A tryptophan, the only one in the target, sat near one end of a largely helical site lined with leucines and tyrosines and edged with charged side chains. The target was a DUF86 domain-containing protein from Halobacteria, and the binder was a 91-residue minibinder. All structures and binding outcomes here were predicted by computation, and none was measured.

Target sequence: MFENAIQACSDLAQHIATRDFGYDGSTAKEAVRVLYREGVIEEQTMTTLVAAVGFRNVLAHEYGHVDVEEVYETLQTGLTVYDTYSRQIASWVRDE

Starting binder: MKELKIIFKEWKELEKEVDKLAKKKGKKLKKDPKVSKKELRKFERGVLIMKLQKRIALYRGIKSFLETGSIKEARELRKEFKKNFNKFLAQ

In silico complex, binder last:
């Protein structure tokens, strides 16, 4: 089963929140908020990711009927936030 | 679309390789008494970061194909990711 980008962002948030900041909850939204509270990610990144929870898996279409316009729109709206999040995490990891 | 299927096939093979190598090294690190809990956590975090970066690279490759009709950038991004992942594993 192909992992979507929002699930990858959530897994990383839960790992860091749990292991570095004592987060003991279970929701991806709260883990992302913990990252913002602790200075790992910026406010806009947190806000956009929290709103994106539940985002449809674009790769779910790859085995059946592929809607090229839906795929392209999903890529257009999501890539910037995923890239920004990844860079903020990597910078935080490097500086710690 | 024939080209999109090629991209997905090549990236699915990469995903299998990434999962296999990450699991193998993770098991080795967990069994090694010389590896601290901090070192294992750093490795696990690095794997998650690499998996996110893999997904971003795939999405960029698909976007490039949809914009240009060519899978060349998807293949270059796959090669670049594989190089970076091997470097990460060697640390």

The binder's second helix supplied most of the starting contacts, from Arg41 to Glu67, while its first helix contributed Phe8 and Lys12. Each mutant made one edit to the running best, the top-ranked design up to that point, and only improvements were carried forward.

## Mutant 1: Trp11Phe

Scoring of Trp11Phe against the target placed it about level with the running best in predicted binding. Trp11, on the binder's first helix, had no consistent partner, and the smaller phenylalanine only grazed target Phe2. Elsewhere, binder Arg45 gained a salt bridge to target Glu96, while binder Lys12 lost its hydrogen bond to target Tyr63. The starting design stayed in place.

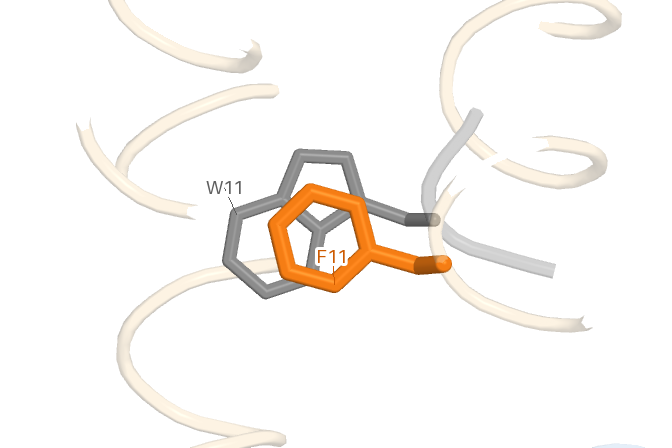
Trp11Phe is shown with the old side chain gray and the new one orange; target residues, blue in close-ups, were too distant to draw here. Each close-up shows one of several predicted models, with close polar atoms joined by dashes; only those that persist from model to model count as bonds in the text.

## Mutant 2: Arg55Lys

With Arg55Lys included, the binder was predicted to outbind the running best by a wide margin. On the second helix, lysine kept arginine's hydrogen bond to the backbone of target Glu3 and its packing against Asn4 and Ala5, but no longer lay against Glu3. Binder Arg45 gained a salt bridge to target Glu96, while binder Lys12, Glu44 and Gln53 lost polar contacts. A less bulky cation may have fitted better, though the contacts did not explain so large a gain. Lys55 was carried forward.

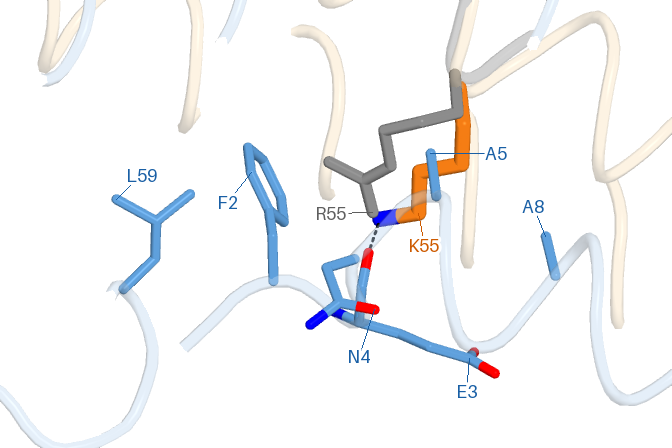
Arg55Lys is shown with target Phe2, Glu3, Asn4, Ala5, Ala8 and Leu59.

## Mutant 3: Lys55Asp

The Lys55Asp form of the binder was predicted to grip the target less tightly than the running best. Aspartate still touched target Asn4 and Ala5, but it could not donate a hydrogen bond to the backbone of Glu3 and brought a negative charge close to that glutamate. Repulsion probably added to the cost, and Lys55 stayed.

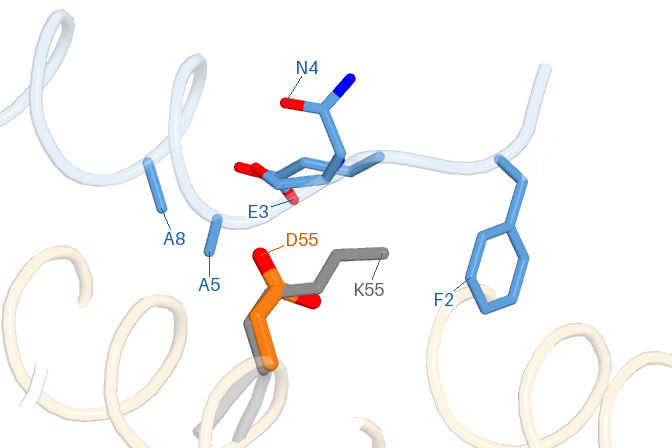
Lys55Asp is shown beside target Glu3, Asn4 and Ala5.

## Mutant 4: Glu67Met

Under the Glu67Met edit, the modelled interaction with the target was strongly disfavoured. Glu67, late in the binder's second helix, had both rested against target Tyr72 and formed a hydrogen bond with it. Methionine, a poor partner for a hydroxyl group, hardly reached that tyrosine, which suggested that the polar contact mattered.

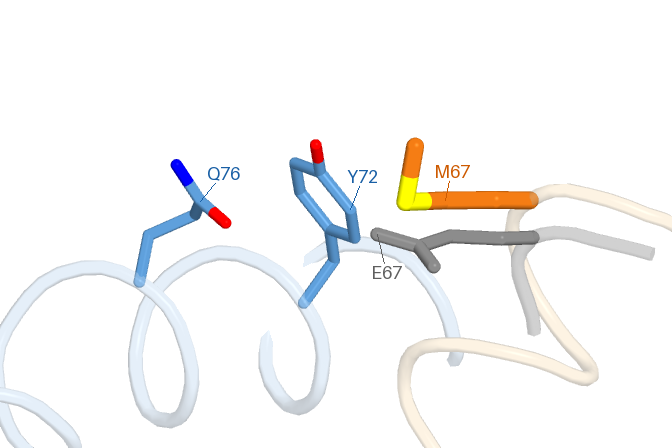
Glu67Met is shown with target Tyr72 and Gln76.

## Mutant 5: Glu44Gln

Predicted binding placed Glu44Gln far below the running best. Glu44, on the binder's second helix, had only brushed target His15, and glutamine only brushed target Arg19. Binder Arg41 lost a hydrogen bond to the backbone of that arginine, and binder Arg45 lost contact with target Val93. A negative charge near target Arg19 may have been useful, but such light contacts left the size of the drop unexplained.

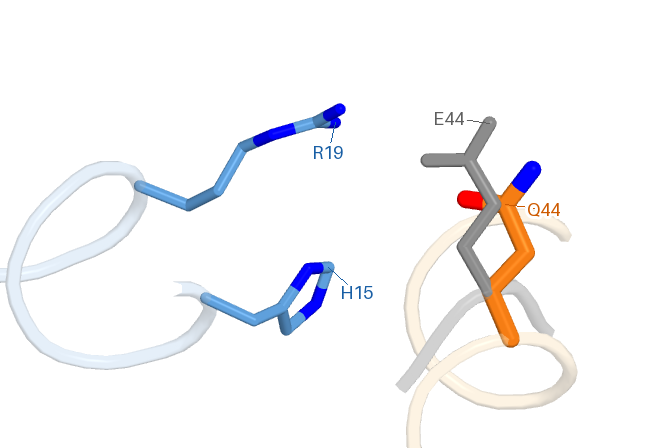
Glu44Gln is shown with target His15 and Arg19.

## Mutant 6: Leu58Trp

As long as Leu58Trp was included, the binder was expected to fall far short of the running best. Leu58, on the second helix, had made no lasting contact, whereas tryptophan reached target Phe2 and Leu59. Binder Gln53 and Leu66 also gained contacts, so the interface offered no obvious reason for the loss. The large ring may have crowded the binder's own helices.

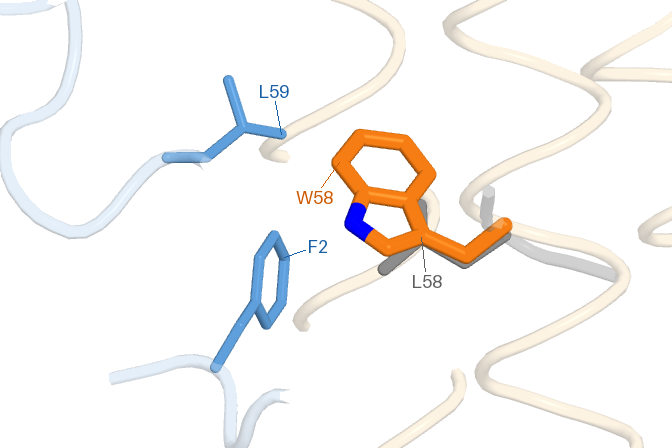
Leu58Trp is shown with target Phe2 and Leu59.

## Mutant 7: Tyr59Leu

The Tyr59Leu form was predicted to hold the target far less tightly. Tyr59, on the binder's second helix, had nestled among target Ala5, Leu75, Leu79 and Tyr82 and formed a hydrogen bond to the backbone of Ala5. The mutant could not be placed reliably, so its contacts were unknown. Leucine lacks both the ring and the hydroxyl, and hydrophobicity alone was apparently insufficient.

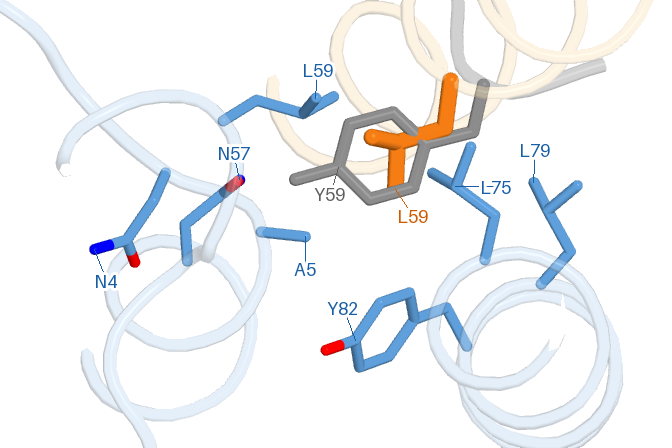
Tyr59Leu is shown among target Ala5, Leu75, Leu79 and Tyr82.

## Mutant 8: Tyr59Gln

Under Tyr59Gln, computed binding was heavily disfavoured. Glutamine retained contact with target Leu75 and Leu79 but lost Tyr82 and Ala5, including the backbone hydrogen bond. Polar contacts regained by binder Glu44 and Gln53 did not compensate. A flexible amide seemed unable to replace a rigid ring that both filled space and positioned a hydrogen-bonding group.

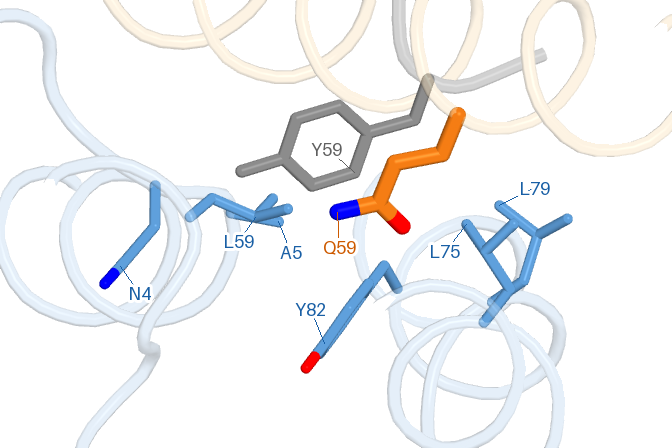
Tyr59Gln is shown with target Ala5, Leu75, Leu79 and Tyr82.

## Mutant 9: Ile62Met

Scoring of Ile62Met put its predicted binding below the running best. On the second helix, isoleucine had leaned on target Leu75, while methionine met target Leu59 instead. Binder Glu44 gained a salt bridge to target Arg19, and binder Arg41 lost its hydrogen bond there. The compact, branched isoleucine probably suited the hydrophobic surface better than a longer, flexible chain.

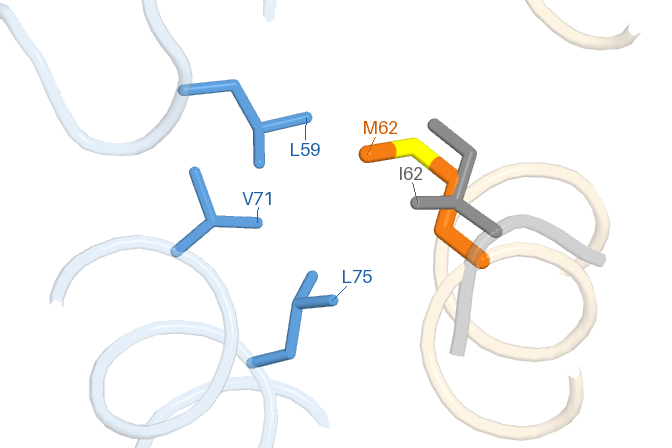
Ile62Met is shown with target Leu59, Val71 and Leu75.

## Mutant 10: Glu44Ile

With Glu44Ile in place, the binder was predicted to underperform the running best. Isoleucine made fuller contact with target His15 than glutamate had, but binder Arg41, Arg45 and Leu48 each lost a contact, with target Arg19, Ile16 and Asp11 respectively. Binder Gln53 and Lys63 gained contacts farther along. Both neutral replacements at position 44 had now fared worse, consistent with a role for the charge.

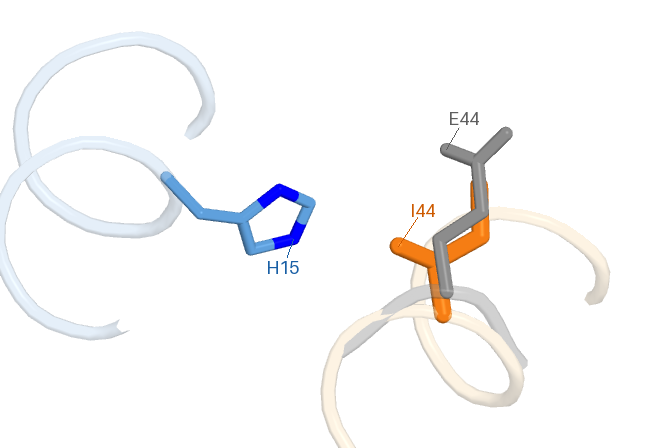
Glu44Ile is shown beside target His15.

## Mutant 11: Tyr59Ala

The Tyr59Ala form had a far weaker predicted grip than the running best. Of tyrosine's partners, alanine kept only target Leu79, and the hydrogen bond to target Ala5 disappeared. Added packing by binder Ile49 against target Ala90 and Val93 did not make up for it. A methyl group presumably left much of the ring's space empty.

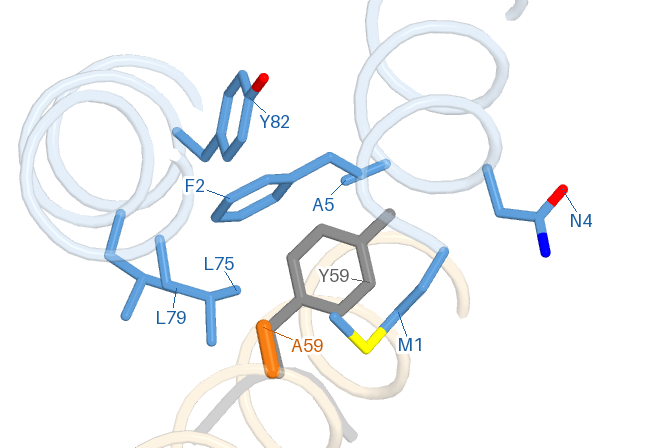
Tyr59Ala is shown with target Phe2, Ala5, Leu75, Leu79 and Tyr82.

## Mutant 12: Arg45Ala

Under Arg45Ala, interaction with the target was predicted to be much less favourable. Arg45, on the binder's second helix, had stretched across target His15, Ile16, Trp92 and Val93 and formed salt bridges with Asp20 and Glu96. Alanine made only glancing contact with target Leu12, His15 and Val93. The likely cost was twofold, since arginine supplied both a long packing surface and a complementary charge.

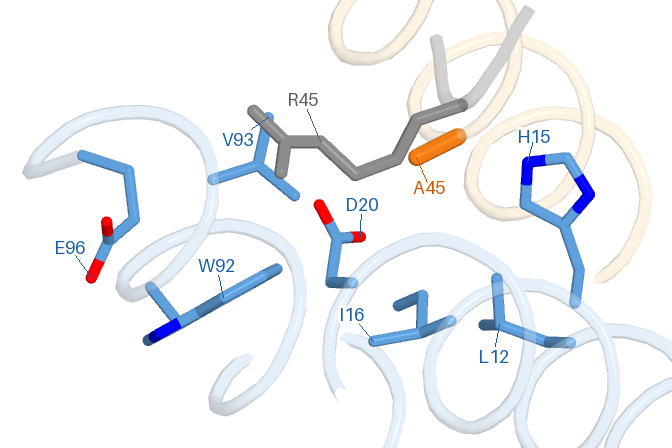
Arg45Ala is shown with target His15, Ile16, Asp20, Trp92, Val93 and Glu96.

## Mutant 13: Phe8Gln

The binding prediction placed Phe8Gln above the running best. At this first-helix position, both phenylalanine and glutamine lay against target Phe2. Binder Lys63 picked up target Gln76, while binder Arg41 lost its hydrogen bond to the backbone of target Arg19. These changes gave no clear explanation, although a polar side chain may have suited the edge of the interface. Gln8 joined Lys55 in the running best.

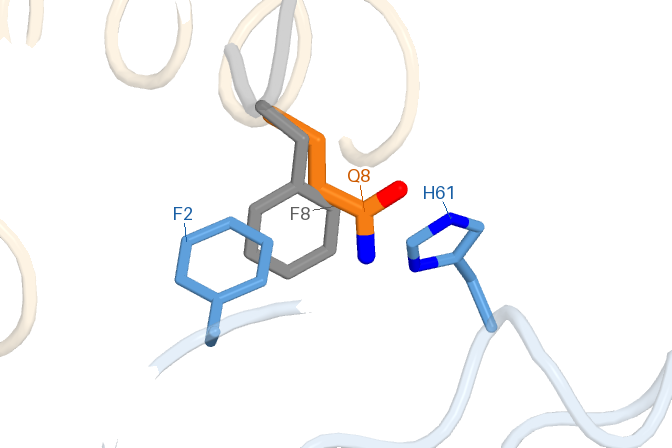
Phe8Gln is shown with target Phe2 and His61.

## Mutant 14: Glu67Ile

As long as it carried Glu67Ile, the binder was expected to trail the running best by a wide margin. Isoleucine kept glutamate's packing against target Tyr72 but could not form the hydrogen bond, and binder Lys63 lost contact with target Gln76. Together with the methionine result, this suggested that the tyrosine needed a hydrogen-bond partner.

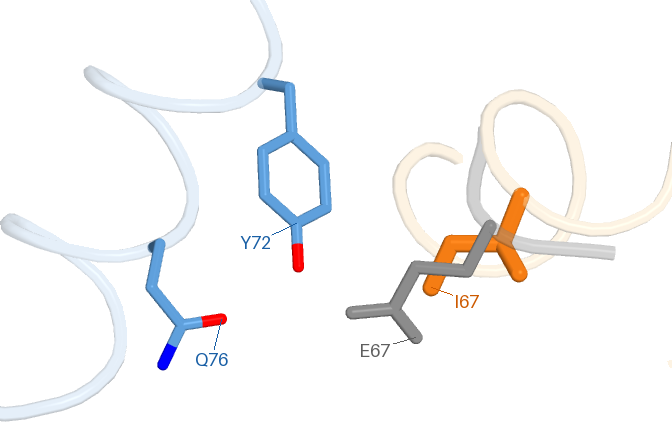
Glu67Ile is shown beside target Tyr72 and Gln76.

## Mutant 15: Leu58Phe

The Leu58Phe form was modelled as gripping the target far less tightly. Phenylalanine reached target Phe2, where leucine had no regular partner, and no other contacts changed. As with tryptophan, the added contact did not account for the result. One reading was that this position had too little room for an aromatic ring.

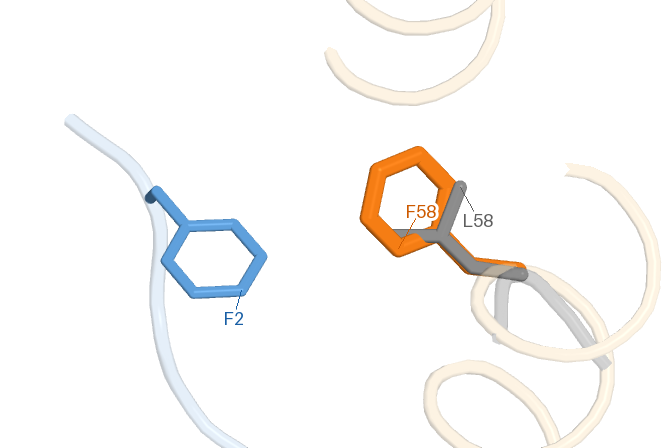
Leu58Phe is shown beside target Phe2.

## Mutant 16: Ile56Lys

Under Ile56Lys, predicted binding was strongly disfavoured. On the second helix, lysine preserved isoleucine's contact with target Tyr82 and added a salt bridge to Asp83. Among other shifts, binder Arg45 lost target Ile16 and Val93, and binder Leu52 lost target Cys9. Partly burying a charge strips away its water, which may have cost more than the salt bridge returned.

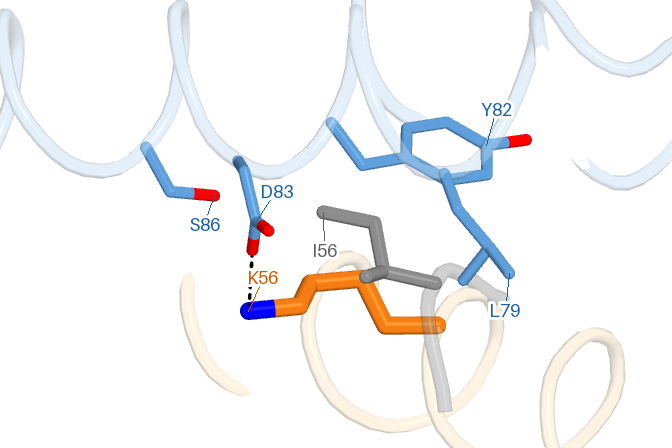
Ile56Lys is shown with target Leu79, Tyr82, Asp83 and Ser86.

## Mutant 17: Gln8Leu

Scoring of Gln8Leu left it far below the running best in predicted binding. Glutamine had rested on target Phe2, whereas leucine settled against target Tyr63, and binder Met1 lost contact with target Val68. Glutamine had now outranked two hydrophobic residues here, hinting at a preference for polarity even though no hydrogen bond to the target appeared.

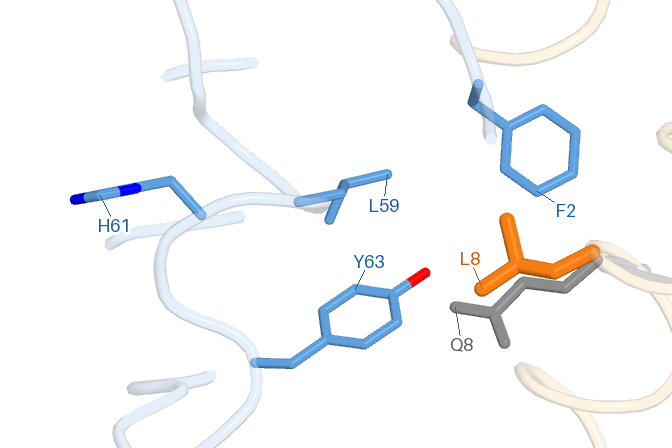
Gln8Leu is shown with target Phe2, Leu59, His61 and Tyr63.

## Mutant 18: Ile49Phe

With Ile49Phe included, the binder was expected to outbind the running best. On the second helix, isoleucine had touched target Leu12 and Ile89, while phenylalanine left Leu12 and spread over Ser86, Ile89 and Ala90. Binder Gln53 regained its hydrogen bond to target Ser86, though binder Arg41 lost a salt bridge to target Asp20. The small serine and alanine plausibly left room for a broad ring, and Phe49 was carried forward.

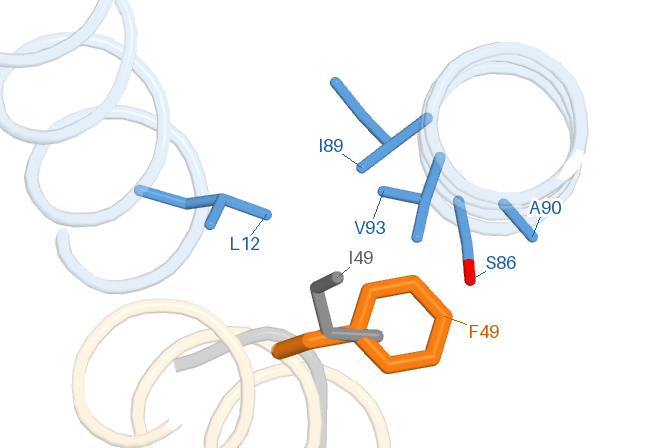
Ile49Phe is shown with target Leu12, Ser86, Ile89, Ala90 and Val93.

## Mutant 19: Arg45Tyr

The Arg45Tyr form was predicted to grip less tightly than the running best. Tyrosine lay against target Leu12, Ile89 and Val93, but gave up arginine's contacts with Ile16 and Trp92 and its salt bridges to Asp20 and Glu96. Binder Phe49 also lost target Ile89. The drop was milder than with alanine, so bulk may have partly replaced arginine's contribution. Arg45 stayed.

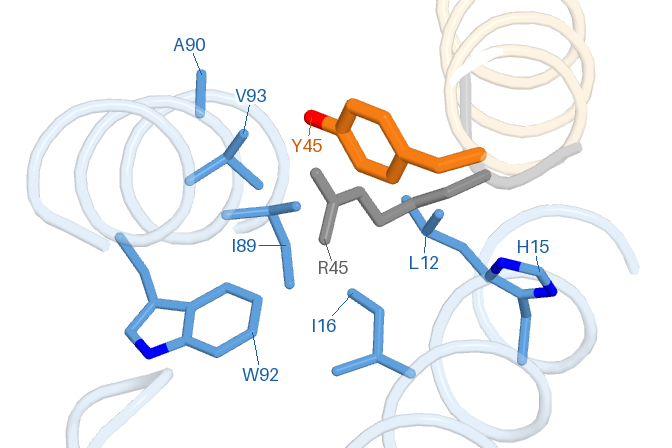
Arg45Tyr is shown with target Leu12, Ile16, Ile89, Trp92 and Val93.

## The overall best and its interface

The overall best was Phe8Gln/Ile49Phe/Arg55Lys, which ranked far above the start in predicted binding and had a confidently modelled interface.

Final binder: MKELKIIQKEWKELEKEVDKLAKKKGKKLKKDPKVSKKELRKFERGVLFMKLQKKIALYRGIKSFLETGSIKEARELRKEFKKNFNKFLAQ

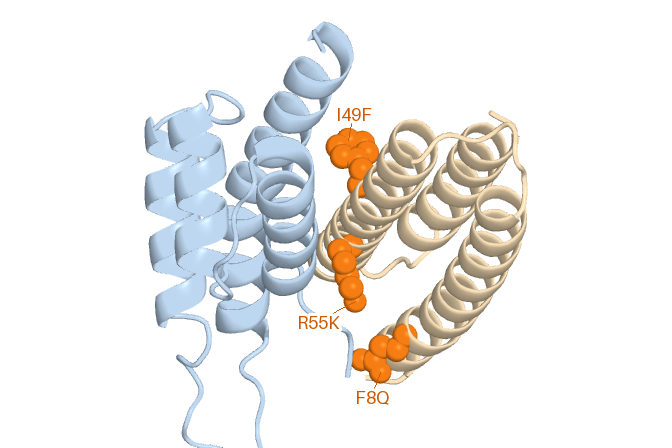
The final complex is shown with the target pale blue, the binder pale orange and the Phe8Gln/Ile49Phe/Arg55Lys side chains as orange spheres.

The predictions favoured an interface carried by the binder's second helix, with a hydrophobic middle and polar contacts toward each end. Binder position 59 called for tyrosine, packed among target Leu75, Leu79 and Tyr82 and hydrogen-bonded to the backbone of Ala5. Phenylalanine was preferred at binder position 49, and isoleucine at 56 and 62. Binder Leu48, Leu52 and Leu66 added packing, and binder Arg60 paired with target Asp83, but these were never varied.

Among the binder's polar positions, the predictions favoured arginine at 45, lying on target Trp92 and bridging Asp20 and Glu96, and glutamate at 67 as a hydrogen-bond partner for target Tyr72. They also preferred lysine at 55, glutamate at 44 and glutamine at 8, for reasons less evident from the contacts.

The edits to avoid, by these predictions, were aromatic rings at binder position 58, smaller residues at 59, lysine at 56, an acid at 55, uncharged residues at 44 or 45, and hydrophobic residues at 8 or 67.